How does an antibody grip a surface where greasy side chains lie among charged ones? At this site, an exposed loop with a proline and a phenylalanine adjoined a helix bearing leucine, glutamate and arginine. The target was a GST N-terminal domain-containing protein from the Parcubacteria group. Every structure and outcome here was computed, and none was tested by experiment.

The target: MLTLYLQPFCHYCERVLRFISEHELSVHTKDISREASVATELIALGGKRQVPYLIDETAGVSMYESADIIEYLKTHYVH

The starting antibody Fv: VH: EVQLVESGGGLVQPGGSLRLSCAASGYTFSIYYMHWVRQAPGKGLEWVGYNFLKFGLENYNEKFKGRFTISSDKSKNTAYLQMNSLRAEDTAVYYCSRSEFVPGMDYWGQGTLVTVSS VL: DIQMTQSPSSLSASVGDRVTITCRASQAIDDYLAWYQQKPGKAPKLLIYSASNLQTGVPSRFSGSGSGTDFTLTISSLQPEDFATYYCQELYSSPFTFGQGTKVEIK

Backbone model:
Amino acid sequence: MLTLYLQPFCHYCERVLRFISEHELSVHTKDISREASVATELIALGGKRQVPYLIDETAGVSMYESADIIEYLKTHYVH
Amino acid sequence: EVQLVESGGGLVQPGGSLRLSCAASGYTFSIYYMHWVRQAPGKGLEWVGYNFLKFGLENYNEKFKGRFTISSDKSKNTAYLQMNSLRAEDTAVYYCSRSEFVPGMDYWGQGTLVTVSS
Amino acid sequence: DIQMTQSPSSLSASVGDRVTITCRASQAIDDYLAWYQQKPGKAPKLLIYSASNLQTGVPSRFSGSGSGTDFTLTISSLQPEDFATYYCQELYSSPFTFGQGTKVEIK
């Protein structure tokens, strides 16, 4: 299961969302601007309040940085 | 040309319900944020909430705590604001507005007046 | 919630004046700020997005600056059609709060 932490109006989040949409990938989203608890959850998981942040729960992998996220998705989920 | 047109405003008694509509045209409806913003007579602007259909995003001002629900019908390019348990303090002009991935609401409707009074 | 404080609440000015309006956020919001103009009986109109970017179709006499907590809208030479109320808005954290507005009136 893929989960992407994001915030509205974030250009780097937009890059990842466009890639997900273009390749029709299935990704759950969590919006850190919606509630403080979502931002707290992100900090606990990744160590800082920064978006985008991807978790691949099945693979046990997580990462910051839109470019790294796009490359990971491309390598493991785009055929 | 992008256009947003609100409708459904009117006079309603306290405790009543009302559904506002925002008909959108001139752009791909599902890939923009759709916001609702209100303005009480003689007062400033207050953000109500948004939804974003493509990615299932939504967010509400907690002040309206379960009384207001934002929804959309993609086939009609129309957003809705369902308002329940209305109070006199909900009297306002209600606007819909859109935004892309940049901080700014670039197109607004002309608003629809909701009056809550006995 | 983020509080947005505009200064001044109102001002009187003449055609041709340079007008400066400030907006202060209660916490840092990067450049997640917009400026709007609203005339009586009309919807708001976006002037500036992302703190400093001029919206298409907005005259170049409008400019925005700032980041973090302190933001400024400037009208370099006020025109008759610029008498209106101006609002800032943060789009950083829900709820997306507007400033209380600044009314610009003819002197």

HC and LC mark the antibody's heavy and light chains, each numbered sequentially; unmarked residues are the target's. Each design was compared with its parent, the best so far.

## Design 1

LC Phe96→Leu replaced a ring that packed against Phe9. Binding was computed to be tighter, and this became the parent. The leucine kept that contact, HC His35 reached Phe9, and HC Phe101 gained backbone hydrogen bonds to Cys10 and His11. The smaller side chain probably let the target's loop settle in.

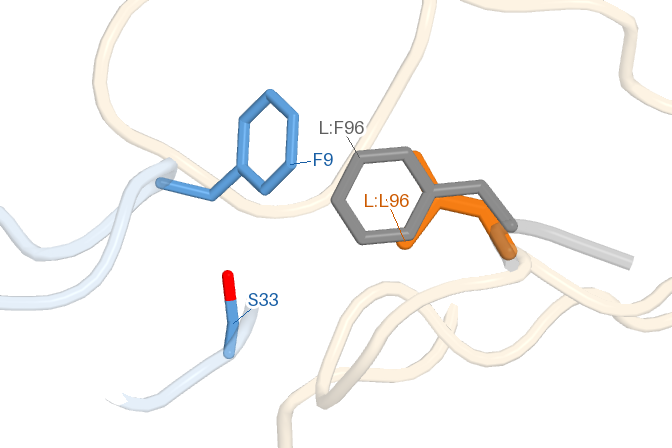
LC Phe96→Leu beside Phe9 and Ser33, with the old side chain gray, the new orange and target residues blue. Only one of the repeated predictions is pictured each time, with dashes for its possible hydrogen bonds; the text counts only contacts that most of the models share.

## Design 2

HC Tyr33→Arg removed a ring lying against Pro8 and Phe9, while HC Asn59→Arg changed a contact with Arg34. The predicted outcome was a large loss of binding. No reliable complex emerged. Positive charge plausibly suited neither a nonpolar patch nor a neighbouring arginine.

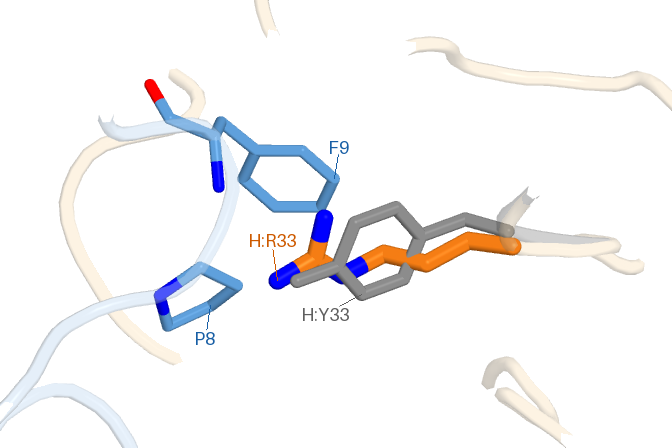
HC Tyr33→Arg with Pro8 and Phe9.

## Design 3

HC Tyr33→Asn and HC Tyr50→His changed both tyrosines covering Pro8 and Phe9. Interaction was predicted to be strongly disfavoured. The binder's position became uncertain, perhaps because smaller, polar side chains covered this patch poorly.

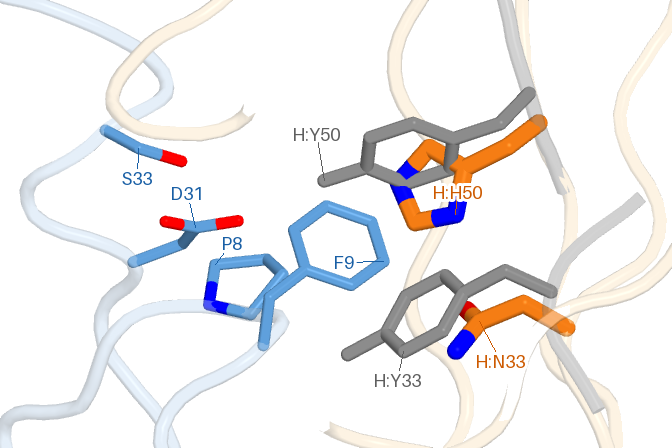
HC Tyr50→His and HC Tyr33→Asn near Pro8, Phe9, Asp31 and Ser33.

## Design 4

HC Lys54→Asn altered a light touch on Ser21, HC Phe55→Asn removed a ring against Leu17 and Ser21, and LC Leu96→Phe restored the original neighbour of Phe9. Computed binding was much weaker, with no trustworthy docking. Lost helix packing may have compounded the reversal of an earlier gain.

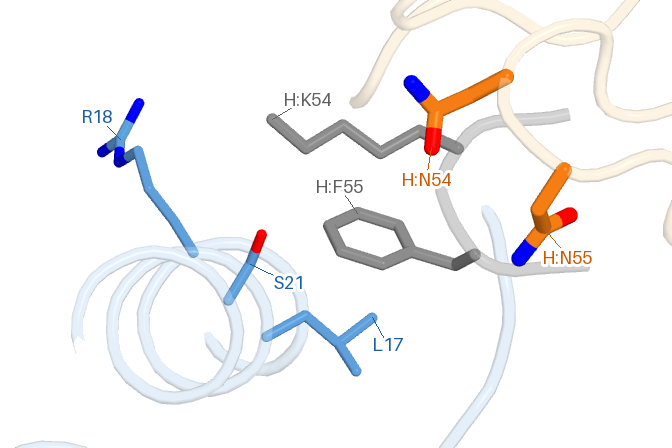
HC Phe55→Asn and HC Lys54→Asn near Leu17, Arg18 and Ser21.

## Design 5

HC Tyr33→Arg, at the Pro8–Phe9 contact, was paired with HC Phe101→Leu, whose original residue lay against Glu14 and Leu17 and hydrogen-bonded through its backbone to Cys10 and His11. The modelled result was a steep loss of binding. The complex was poorly defined, and either missing ring could have been responsible.

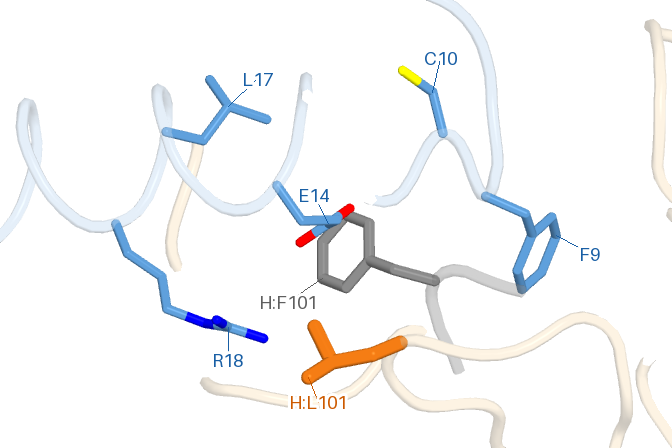
HC Phe101→Leu among Phe9, Cys10, Glu14, Leu17 and Arg18.

## Design 6

HC Ser99→Ala and LC Ser93→Arg replaced serines grazing Phe9 and Ser33, respectively; LC Tyr32→His replaced a ring against Gln7 and Phe9. Interaction was predicted to be essentially unaffected, so the parent stayed. The binder shifted: LC His32 hydrogen-bonded to His11, and HC Phe55 reached Ile20, Val27 and Thr29. HC Tyr33 and HC His35 left Phe9, however, so gains and losses apparently cancelled.

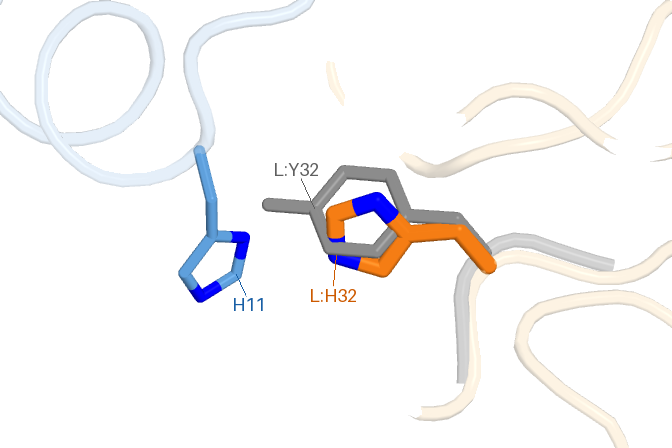
LC Tyr32→His beside His11.

## Design 7

HC Tyr50→Asp alone changed a ring packed against Pro8 and Phe9. Computed binding was far weaker, and no dependable arrangement was found. A short carboxylate probably could not replace that broad surface, and nearby Asp31 may have repelled it.

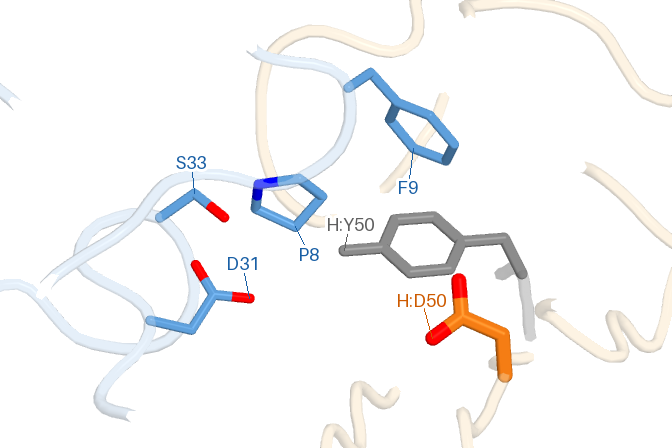
HC Tyr50→Asp near Pro8, Phe9, Asp31 and Ser33.

## Design 8

HC Phe101→Leu again replaced the ring on Glu14 and Leu17, now with LC Ser94→Gly, where the serine's backbone hydrogen-bonded to Ser33. The predicted outcome was a large loss of binding, with the docking unresolved. Leucine may have covered too little helix, or glycine may have loosened its loop.

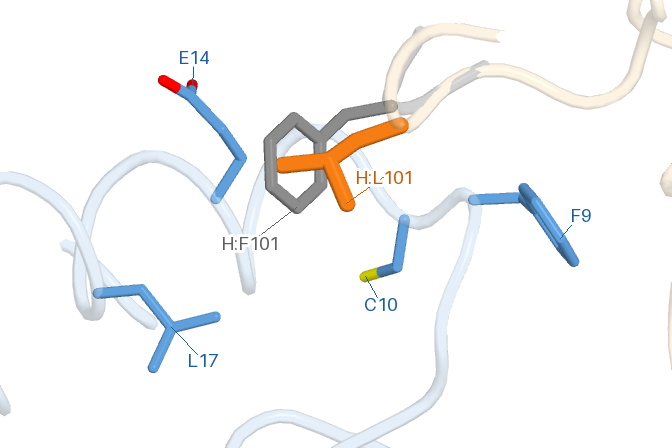
HC Phe101→Leu near Phe9, Cys10, Glu14 and Leu17.

## Design 9

HC Ile31→Lys changed a residue without lasting target contact, while HC His35→Met and LC Leu91→Trp changed two that packed on Phe9. Interaction was predicted to be strongly favoured, and all three were carried forward.

The binder shifted. HC Lys31 formed a salt bridge with Glu24, and the methionine and tryptophan both met Phe9. HC Tyr33 gained a hydrogen bond to Glu14, and HC Lys54 one to the Leu25 backbone, although HC Phe101 lost its backbone bonds. Fuller enclosure of Phe9 and the new charge pair may both have helped; no mutation was tested separately.

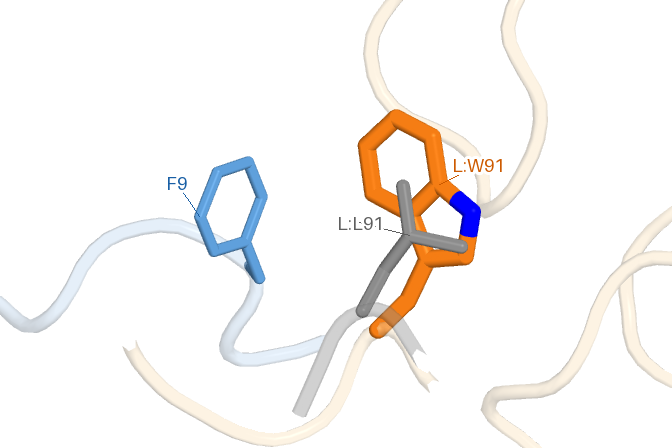
LC Leu91→Trp against Phe9.

## Design 10

HC Leu57→Ile and LC Leu96→Gln replaced leucines touching Leu6 and Phe9, respectively. Computed binding was much weaker, without a credible placement. A polar amide beside Phe9 seemed the likelier cause, though isoleucine's different branching could also have mattered.

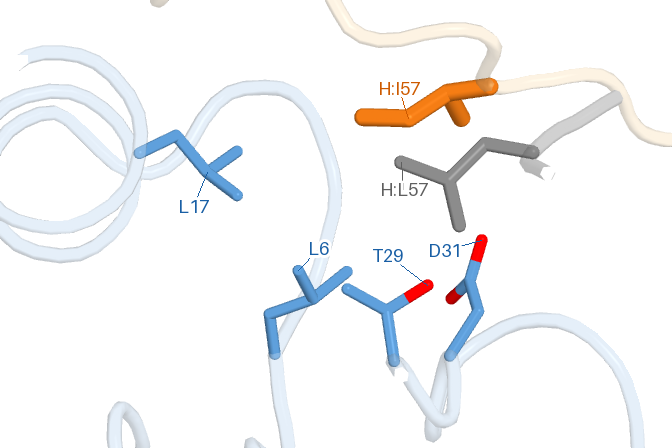
HC Leu57→Ile near Leu6, Leu17, Thr29 and Asp31.

## Design 11

HC Phe55→Tyr altered a ring nestled among Leu17, Ile20, Val27 and Thr29, and HC Phe101→Ile replaced one against Glu14, Leu17 and Arg18. The modelled outcome was a large loss of binding. The binder moved, the tyrosine hydrogen-bonded to Glu14, the isoleucine met His11 and Glu14, and the Glu24 salt bridge disappeared. The hydroxyl may have been unwelcome in the largely nonpolar pocket, or isoleucine a poor substitute for a flat ring.

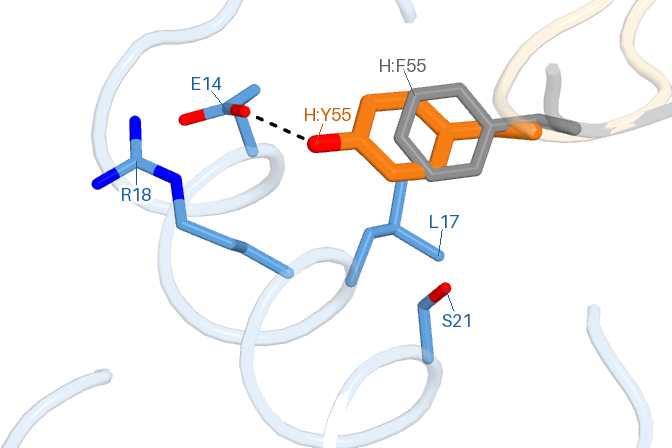
HC Phe55→Tyr near Glu14, Leu17, Arg18 and Ser21.

## Design 12

HC Glu100→Ser replaced a residue that had initially formed a salt bridge with Arg18 but now only brushed it. Interaction was predicted to be favoured, making this the parent. The serine grazed Glu14, and the HC Glu58 backbone gained a hydrogen bond to Arg34. Removing a poorly paired charge near Glu14 plausibly helped.

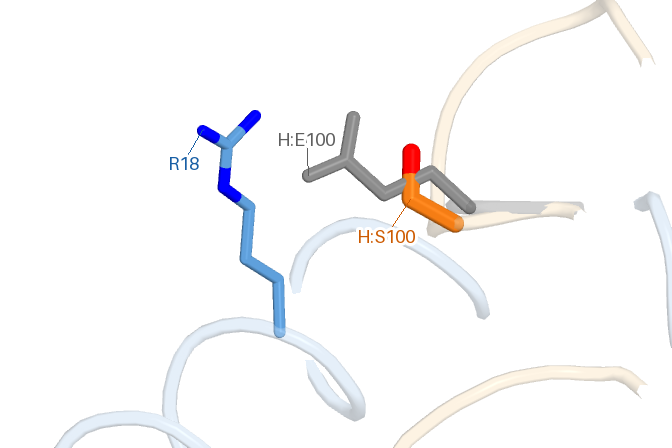
HC Glu100→Ser beside Arg18.

## Design 13

HC Ser100→Arg and LC Ser94→Gly replaced serines lightly touching Glu14 and Phe9, respectively. Computed binding was far weaker, and the complex was left uncertain. Arginine may have crowded or repelled Arg18, but the glycine had also appeared in an earlier predicted loss.

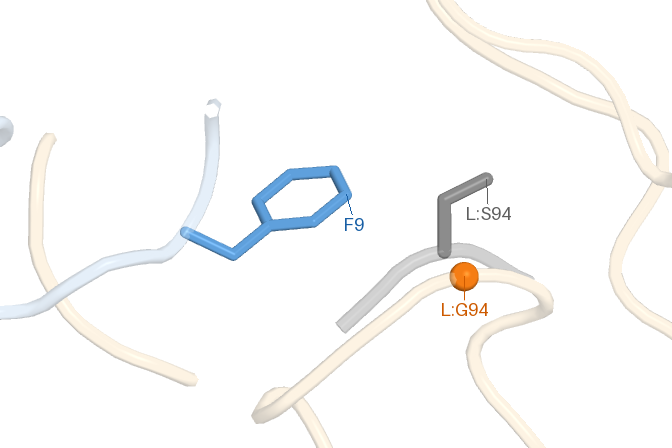
LC Ser94→Gly near Phe9.

## Design 14

HC Met105→Leu changed a residue without persistent target contact, and LC Ser94→Thr one that skimmed Phe9. The predicted outcome was a gain in binding, and both were kept. Neither residue made new contacts, though LC Asp31 gained a hydrogen bond to His11 and HC Phe101 left Ser21. These contacts did not clearly explain the gain.

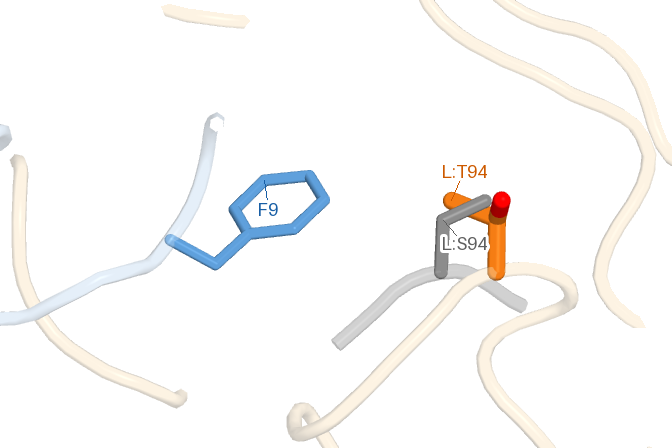
LC Ser94→Thr near Phe9.

## Design 15

HC Lys31→Leu removed the partner of Glu24, HC Phe101→Gln the ring against Glu14, Leu17 and Arg18, and LC Leu96→Val shortened a neighbour of Phe9. Interaction was predicted to be strongly disfavoured, with no convincing bound structure. Lost charge pairing or reduced packing could each have contributed.

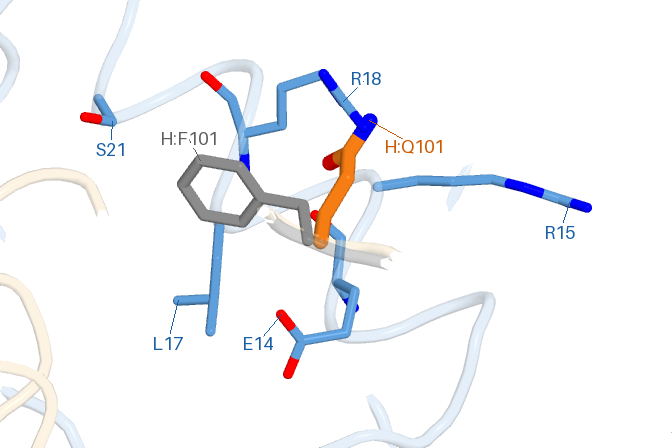
HC Phe101→Gln among Glu14, Arg15, Leu17, Arg18 and Ser21.

## What the target wanted

Design 14 was the best overall, with a confidently modelled interface and far better predicted binding than the start.

Its sequence: VH: EVQLVESGGGLVQPGGSLRLSCAASGYTFSKYYMMWVRQAPGKGLEWVGYNFLKFGLENYNEKFKGRFTISSDKSKNTAYLQMNSLRAEDTAVYYCSRSSFVPGLDYWGQGTLVTVSS VL: DIQMTQSPSSLSASVGDRVTITCRASQAIDDYLAWYQQKPGKAPKLLIYSASNLQTGVPSRFSGSGSGTDFTLTISSLQPEDFATYYCQEWYSTPLTFGQGTKVEIK

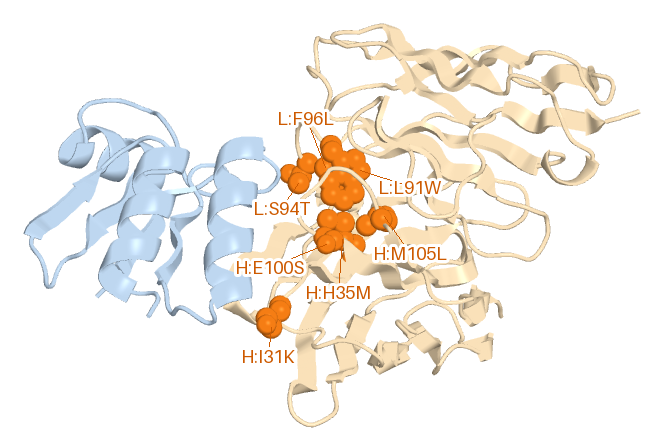
The final complex, with the target pale blue, the binder pale orange and side chains differing from the start as orange spheres.

The predictions favoured enclosing Phe9 with tyrosines at HC 33 and 50, methionine at HC 35, tryptophan at LC 91 and leucine at LC 96. They favoured phenylalanines at HC 55 and 101 against the helix around Leu17, and leucine at HC 57 against Leu6. Around this core, the preferred design placed HC Lys31 opposite Glu24, a small neutral residue at HC 100, and hydrogen-bonding partners for His11 at LC 31 and 32.

They disfavoured smaller or charged replacements for those HC aromatic rings, a polar side chain at LC 96 and glycine at LC 94. Most of these preferences came from combined mutations; only LC Leu96 over phenylalanine, HC Tyr50 over aspartate and HC Ser100 over glutamate were isolated.